Biochemist: This site on cytidine deaminase mixes acidic, basic and greasy side chains along a helix and a strand edge. How can a nanobody satisfy them all?

The target: MDNIELLRLAEDARQHSYAPYSGFRVGAALLTKSGKVYTGCNIECASLGGTNCAERTAIFKAISEGDKDIYKIAIASDNSENNEQTYPCGICRQVIIEFGSDIKIITGYTKGEVFEHSIKDLLPNYFSGNDLK

The starting nanobody: EVQLVESGGGLVQAGGSLRLSCAASGFTNSKPYWTWYRQAPGKEREWVAAIDPDGDIRYADSVKGRFTISRDNSKNTVYLQMNSLKPEDTAVYYCNVLGPIRPHVYQLYWGQGTQVTVSS

The predicted pose of the binder on its target:
């Protein structure tokens, strides 16, 4: 799976966003080691703490189907078309790393530059289940 | 069951050409993502070329200008025209296809590979 192909699925997933409060669309595409891709988009709530980001939408879909071995997550937003990278927020970084510290994060724009990051570089010294023991 | 079968591999002298084909059976998606990979002995599999549903094409720097990807969606087939072949192009070439299996979920399918050997 080319990182560009995964990012294109994330770019296209934005069209399903529910963002009446911000008007800002985000899409995500999650590749599992089983060879499946799950797409998601941001889903806003008037109580803003209830808003769900695109990457969590994709993660919850995969996990709820029992497909838990996540390999890569691509994230795209309306700003991606300006060659701006769209990074996961701090909450989403913590949720992503719960499922593996080796997960790759793909950012950029399919008609521009495409970047690959490791989730552990985005969230160093992260809180884990070992901290709860 | 979806099956991909690569063909067109073989032995060729350096500077020669080969055309690979990859046909998918049991696959009815009209918006596939096609990708070619290759794996040389003792090396990890590397990405070579891709074509998305909108016809956007990308190549690895090592093959750009020498290889051409194309497709025929009516035949569920992707092609790789390989020109100006070099000994370092020697590898098993794999295709894959990505297509939707239900709303918001996609599946990768892999072929078995075809051997390309370029002699000096």
């Amino acid at each position: 799976m080319d990182n560009i192909e995964l990012l294109r699925l994330a770019e296209d997933a934005r069209q399903h966003s529910y963002a009446p409060y911000s008007g800002f669309r985000v899409g995500a595409a999650l590749l599992t080691k089983s060879g499946k891709v799950y797409t998601g988009c941001n889903i806003e709530c008037a109580s803003l703490g209830g808003t769900n980001c695109a990457e969590r939408t994709a993660i919850f879909k995969a996990i709820s189907e029992g497909d838990k071995d996540i390999y890569k997550i691509a994230i795209a937003s309306d700003n991606s078309e300006n060659n701006e990278q769209t990074y996961p927020c701090g909450i989403c970084r913590q949720v992503i790393i719960e499922f593996g510290s080796d997960i790759k994060i793909i950012t950029g724009y399919t008609k521009g530059e495409v970047f690959e990051h490791s989730i552990k570089d985005l969230l160093p010294n992260y809180f884990s289940g070992n901290d709860l023991k | 069951e979806v099956q991909l079968v690569e063909s067109g591999g073989g032995l060729v002298q350096a500077g020669g050409s080969l055309r690979l084909s990859c046909a998918a059976s049991g696959f009815t998606n009209s918006k596939p993502y096609w990708t070619w990979y290759r794996q040389a002995p003792g090396k990890e599999r590397e990405w070579v070329a891709a074509i998305d549903p909108d016809g956007d094409i990308r190549y690895a720097d090592s093959v750009k200008g020498r290889f051409t990807i194309s497709r025929d969606n009516s035949k569920n087939t992707v092609y790789l025209q390989m020109n100006s072949l070099k000994p370092e192009d020697t590898a098993v070439y794999y295709c894959n296809v990505l297509g939707p299996i239900r709303p918001h979920v996609y599946q990768l399918y892999w072929g078995q590979g075809t051997q390309v050997t370029v002699s000096s």

Structural biologist: It has to match charges, cover nonpolar patches and pair with exposed backbone. Every structure and binding effect here is computed, not measured. Numbering is sequential along each chain, with no antibody scheme.

Biochemist: Is D52→W/R58→F likely to make the binder stickier?

Structural biologist: No, likely unchanged, so the starting design remains the baseline. In CDR2, position 52 trades its salt bridge to target R8 for contact with I4, E5, R8 and T110, while framework-adjacent 58 leaves target I4. The new aromatic contact may offset those losses.

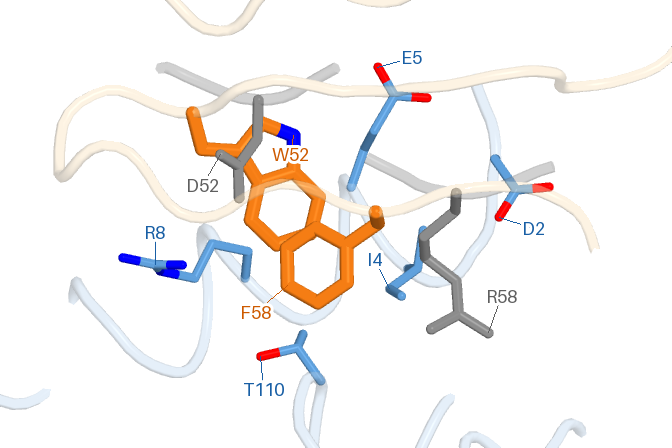
D52→W/R58→F near target D2, I4, E5, R8 and T110, with old side chains gray, new ones orange and target residues blue. These views use one predicted model apiece and draw its polar contacts as dashes; some don't hold up in repeat predictions, and the text doesn't count them.

Biochemist: Sort R58→G/Y106→A: stronger, weaker or no change?

Structural biologist: A far weaker binder, by prediction, with no reliable pose. R58 covers target I4, and CDR3's Y106 lies across target L9, V37 and T39. Both substitutions strip away side chain, so either could be responsible.

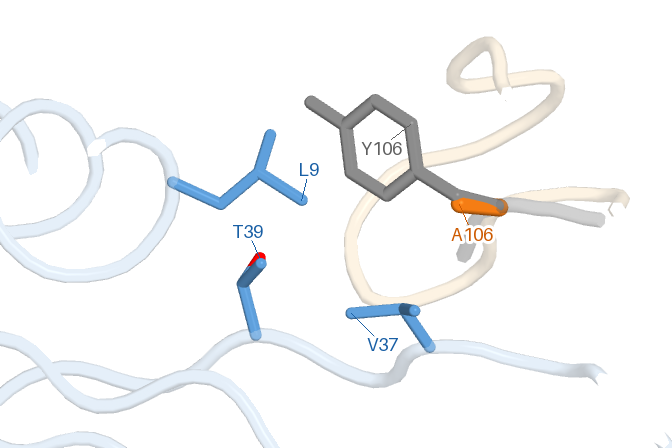
Y106→A laid onto the baseline pose, near target L9, V37 and T39.

Biochemist: What does D52→T/D56→T do to affinity?

Structural biologist: Nothing meaningful in the prediction; the baseline stays. Both CDR2 aspartates give up salt bridges to target R8, which suggests these exposed pairings contribute little here.

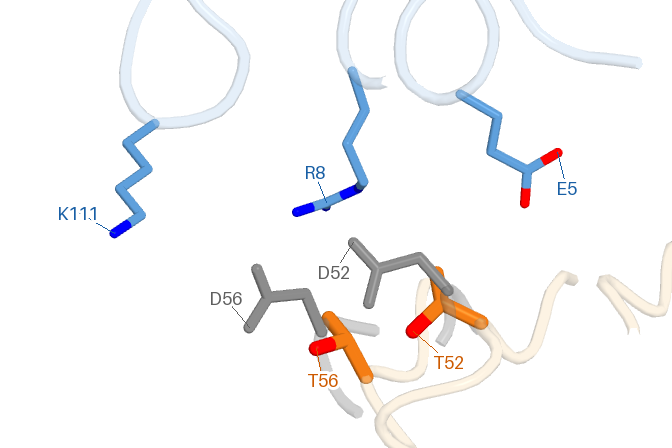
D52→T/D56→T near target E5, R8 and K111.

Biochemist: How would binding shift with L98→P/Y106→H/Q107→I?

Structural biologist: It would likely weaken greatly, and no dependable pose emerges. These CDR3 positions normally touch target M1, the L9 patch, and G35 and K36, respectively. Proline may distort the loop, histidine is smaller and more polar than tyrosine, and isoleucine lacks glutamine's hydrogen-bonding group.

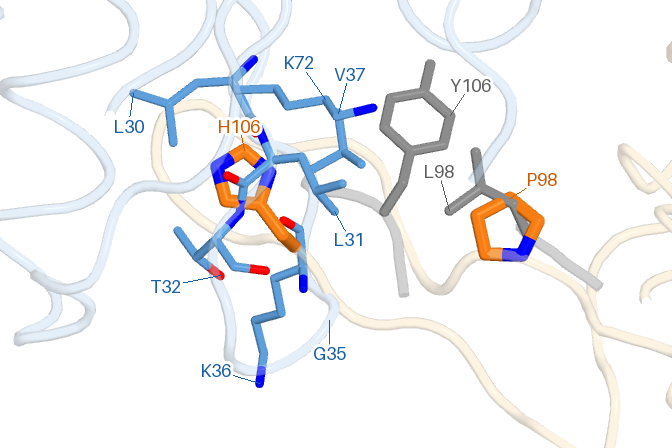
L98→P and Y106→H laid onto the baseline pose, near target L31, G35, K36 and V37.

Biochemist: Is Y33→S/D54→R likely to make it stickier?

Structural biologist: Yes, likely stickier, and it becomes the baseline. In CDR1, tyrosine rests on target E5 and L9, whereas serine hydrogen-bonds to E5 and R8. In CDR2, the previously idle 54 now forms a salt bridge with target D12 and lies against R8 despite their like charges. Either change may help, although binder T35 loses its bond to target E5.

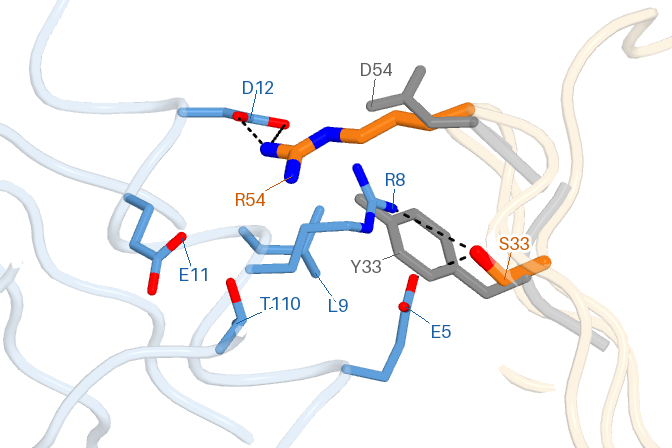
Y33→S/D54→R near target E5, R8, L9 and D12.

Biochemist: Which bin for S33→A/R58→I/H104→N?

Structural biologist: Predicted far weaker, without a trustworthy pose. The substitutions remove S33's hydroxyl, the charge R58 now pairs with target D2, and the ring that CDR3's H104 sets against target H16. Their effects can't be separated.

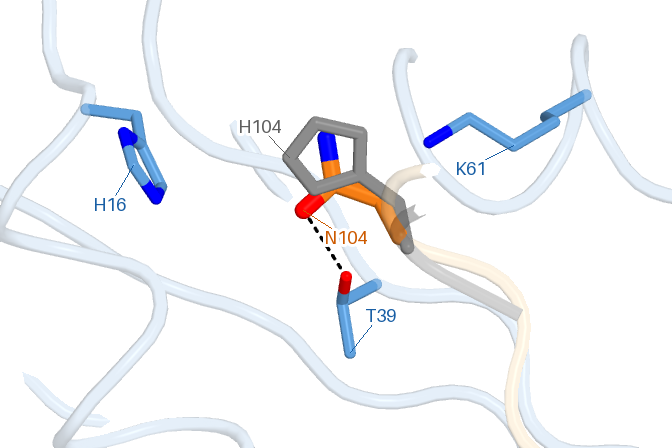
H104→N near target H16, T39 and K61.

Biochemist: What does S33→T/I101→V/V105→T do to affinity?

Structural biologist: It lowers predicted affinity sharply. T33 keeps serine's bonds. In CDR3, the shorter V101 loses target K36, while T105 keeps target Y38 and adds K36, but brings a polar group to a greasy contact. Binder Y37 and Q107 also lose bonds to target backbone, so small losses may be accumulating.

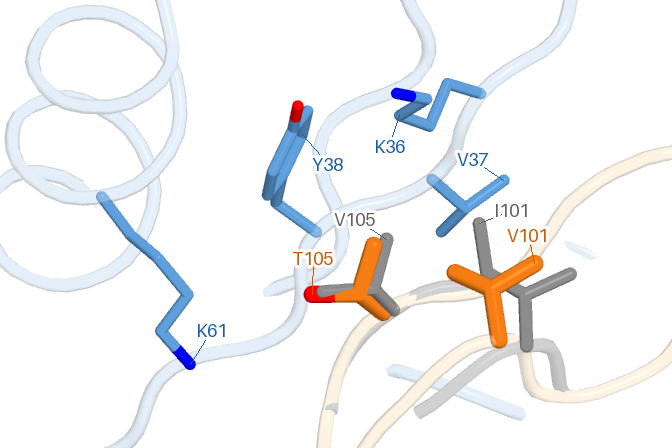
I101→V/V105→T near target K36, V37, Y38 and K61.

Biochemist: How would binding shift with K31→I/P32→V?

Structural biologist: It would probably strengthen, giving a new baseline. Neither CDR1 position holds the target steadily, before or after. Q107 gains a bond to target S34's backbone while S33 and binder Y37 lose some contacts, so the contacts don't explain the gain. Loop shape might.

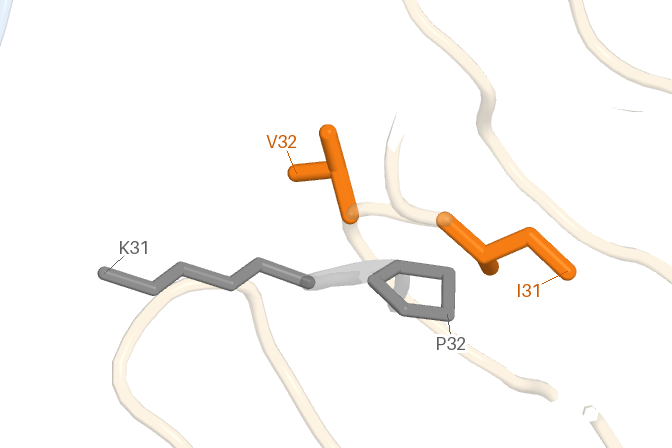
K31→I/P32→V, with no target residue close enough to draw.

Biochemist: Is S33→A/R54→K/L98→I likely to make it stickier?

Structural biologist: No, likely less sticky. A33 touches target E5 but cannot hydrogen-bond to it, K54 loses target D12 and R8, and I98 still meets target M1. Positive charge alone may be insufficient at 54.

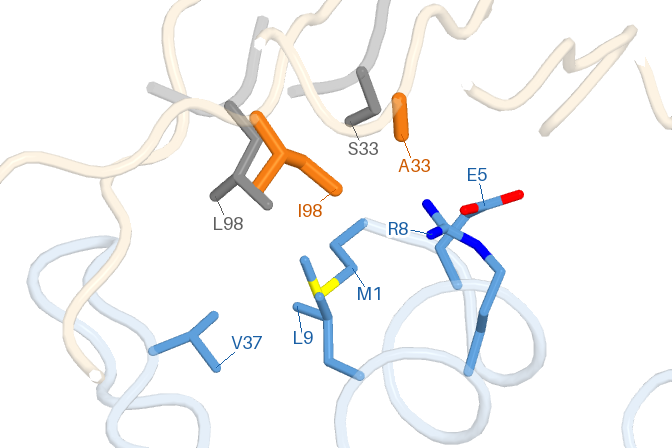
S33→A and L98→I near target M1, E5, R8, L9 and V37.

Biochemist: Which bin for S33→Y/D52→S?

Structural biologist: Far weaker, as modelled. Tyrosine returns to target E5 and L9 at the cost of serine's hydrogen bond, and 52 loses only a glancing contact with target R8. The bulky ring may suit the altered CDR1 poorly, but the contacts hardly explain so large a drop.

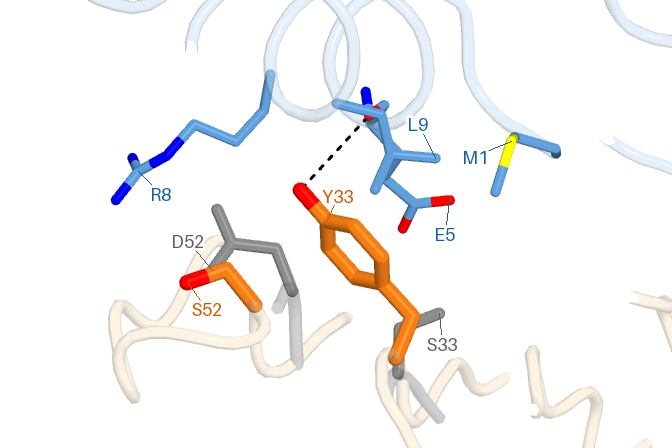
S33→Y/D52→S near target M1, E5, R8 and L9.

Biochemist: What does D52→Y/L108→Y do to affinity?

Structural biologist: It lowers it, in the prediction. Y52 reaches target I4 and E5. CDR3's Y108 keeps its backbone bond to target G35 but exchanges M1 for D2, E5, L31 and V37. Meanwhile, L98 loses target M1 and R58 its salt bridge to target D2, so the added bulk may displace more useful contacts.

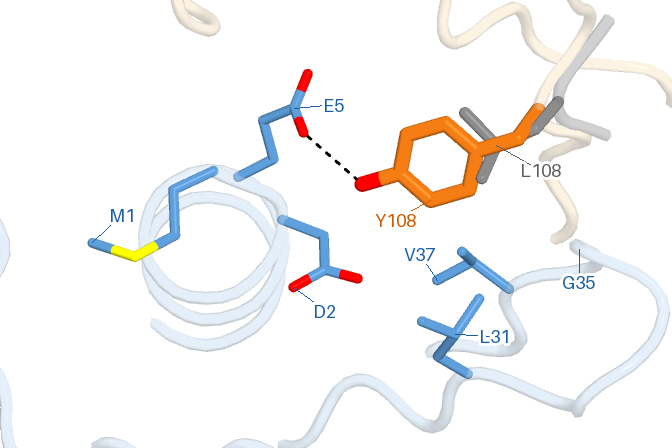
L108→Y near target M1, D2, E5, L31, G35 and V37.

Biochemist: How would binding shift with P53→D/D56→E/Q107→E?

Structural biologist: It would probably strengthen, and this candidate becomes the baseline. Where proline only grazed the helix, CDR2's D53 forms a salt bridge with target R8. E56 merely brushes target K111, and E107 trades bonds to target S34 and G35 backbone for contact with K36. Acids beside basic residues plausibly help, though none is tested alone.

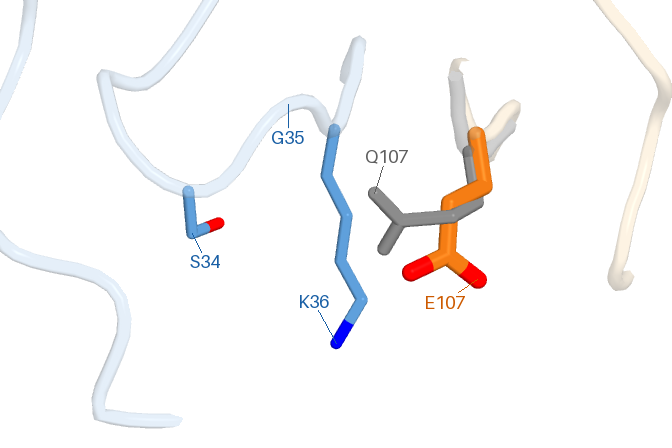
Q107→E near target S34, G35 and K36.

Biochemist: Is V32→D/L98→G likely to make it stickier?

Structural biologist: No, likely far less sticky, with no convincing pose. V32 only skims target R8 and L9, while L98 sits against target M1 and E5. Glycine removes that cover and may loosen CDR3; aspartate could also unsettle CDR1.

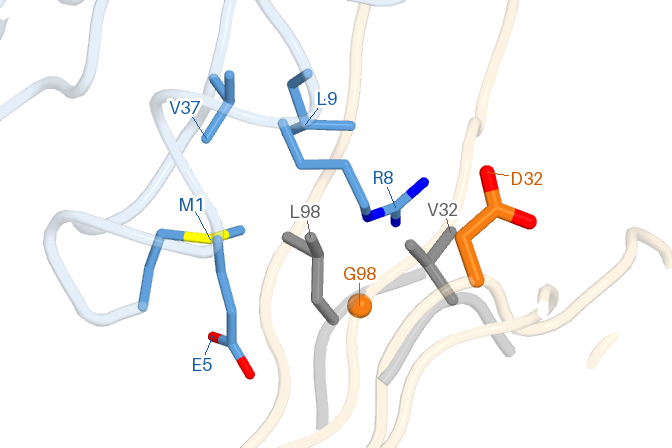
V32→D/L98→G near target M1, E5, R8, L9 and V37.

Biochemist: Which bin for R54→I/Y106→A?

Structural biologist: Predicted much weaker. I54 loses target D12 and R8. A106 keeps the backbone bond to target V37 but none of the ring's contacts with L9, V37 and T39, so backbone pairing seems unable to make up for the two lost side chains.

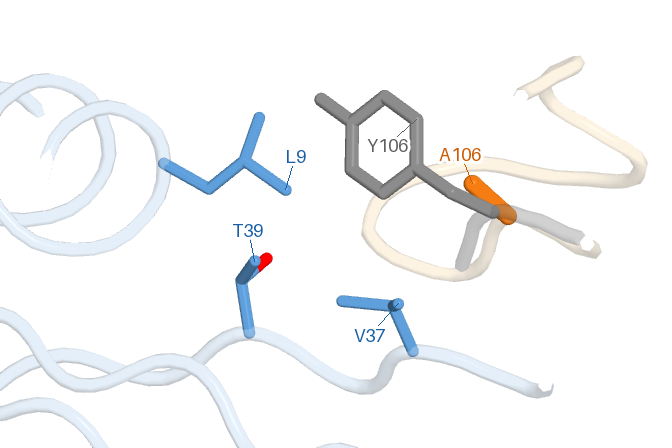
Y106→A near target L9, V37 and T39.

Biochemist: What does R54→Q/R58→A/L108→P do to affinity?

Structural biologist: It cuts predicted affinity severely, leaving the pose uncertain. The charges that pair with target D12 and D2 disappear. Proline also has no backbone NH, which could disrupt 108's pairing with target G35.

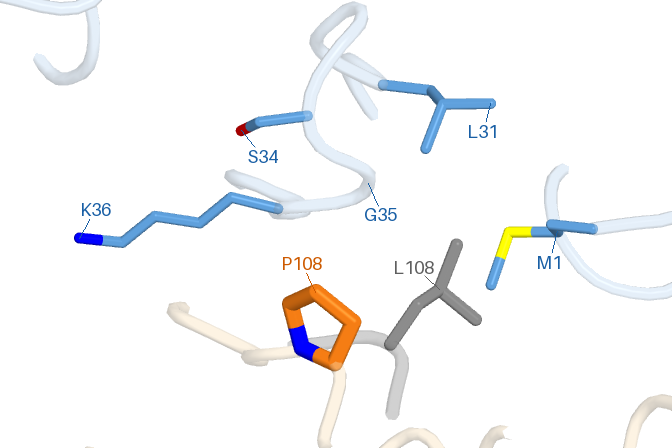
L108→P near target M1, L31, S34, G35 and K36.

Biochemist: How would binding shift with R54→D/L98→R/Y106→L?

Structural biologist: It would likely weaken greatly, with no settled pose. On the baseline geometry, D54 would face like-charged target D12, R98 would bring charge to greasy target M1, and L106 would lack the broad ring over target L9 and V37.

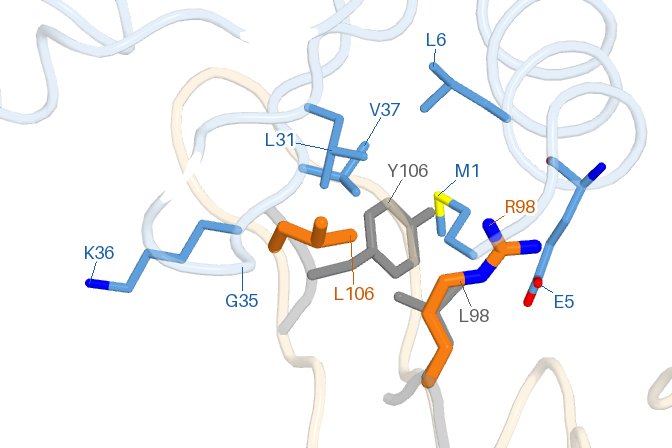
L98→R and Y106→L laid onto the baseline pose, near target M1, E5, L31 and V37.

Biochemist: Which design comes out best overall?

Structural biologist: The one carrying K31→I/P32→V/Y33→S/P53→D/D54→R/D56→E/Q107→E. Its predicted binding is far better than the start's, with a confidently modelled interface.

Its sequence: EVQLVESGGGLVQAGGSLRLSCAASGFTNSIVSWTWYRQAPGKEREWVAAIDDRGEIRYADSVKGRFTISRDNSKNTVYLQMNSLKPEDTAVYYCNVLGPIRPHVYELYWGQGTQVTVSS

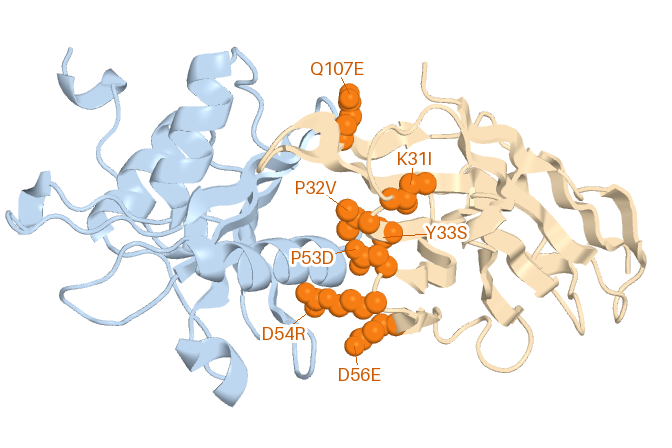
The whole final complex, target pale blue and binder pale orange, with side chains that differ from the start as orange spheres.

Biochemist: So what does this target want from a binder?

Structural biologist: The predictions favor a CDR3 whose backbone at 104, 106 and 108 pairs with target T39, V37 and G35. They favor tyrosine at 106 over target L9 and V37, leucines at 98 and 108 around target M1, and nonpolar side chains at 101 and 105 against target K36 and Y38.

Along the helix, they favor serine at 33 for target E5, aspartate at 53 for R8 and arginine at 54 for D12. The best design also pairs R58 with target D2 and R102 with target E65. Positions 52, 56 and 58 tolerate some changes in the starting design.

They disfavor shrinking 106, replacing L98 or R54, putting proline or an aromatic at 108, and restoring bulk at 33. Because every candidate combines substitutions, each preference at a single position remains an inference.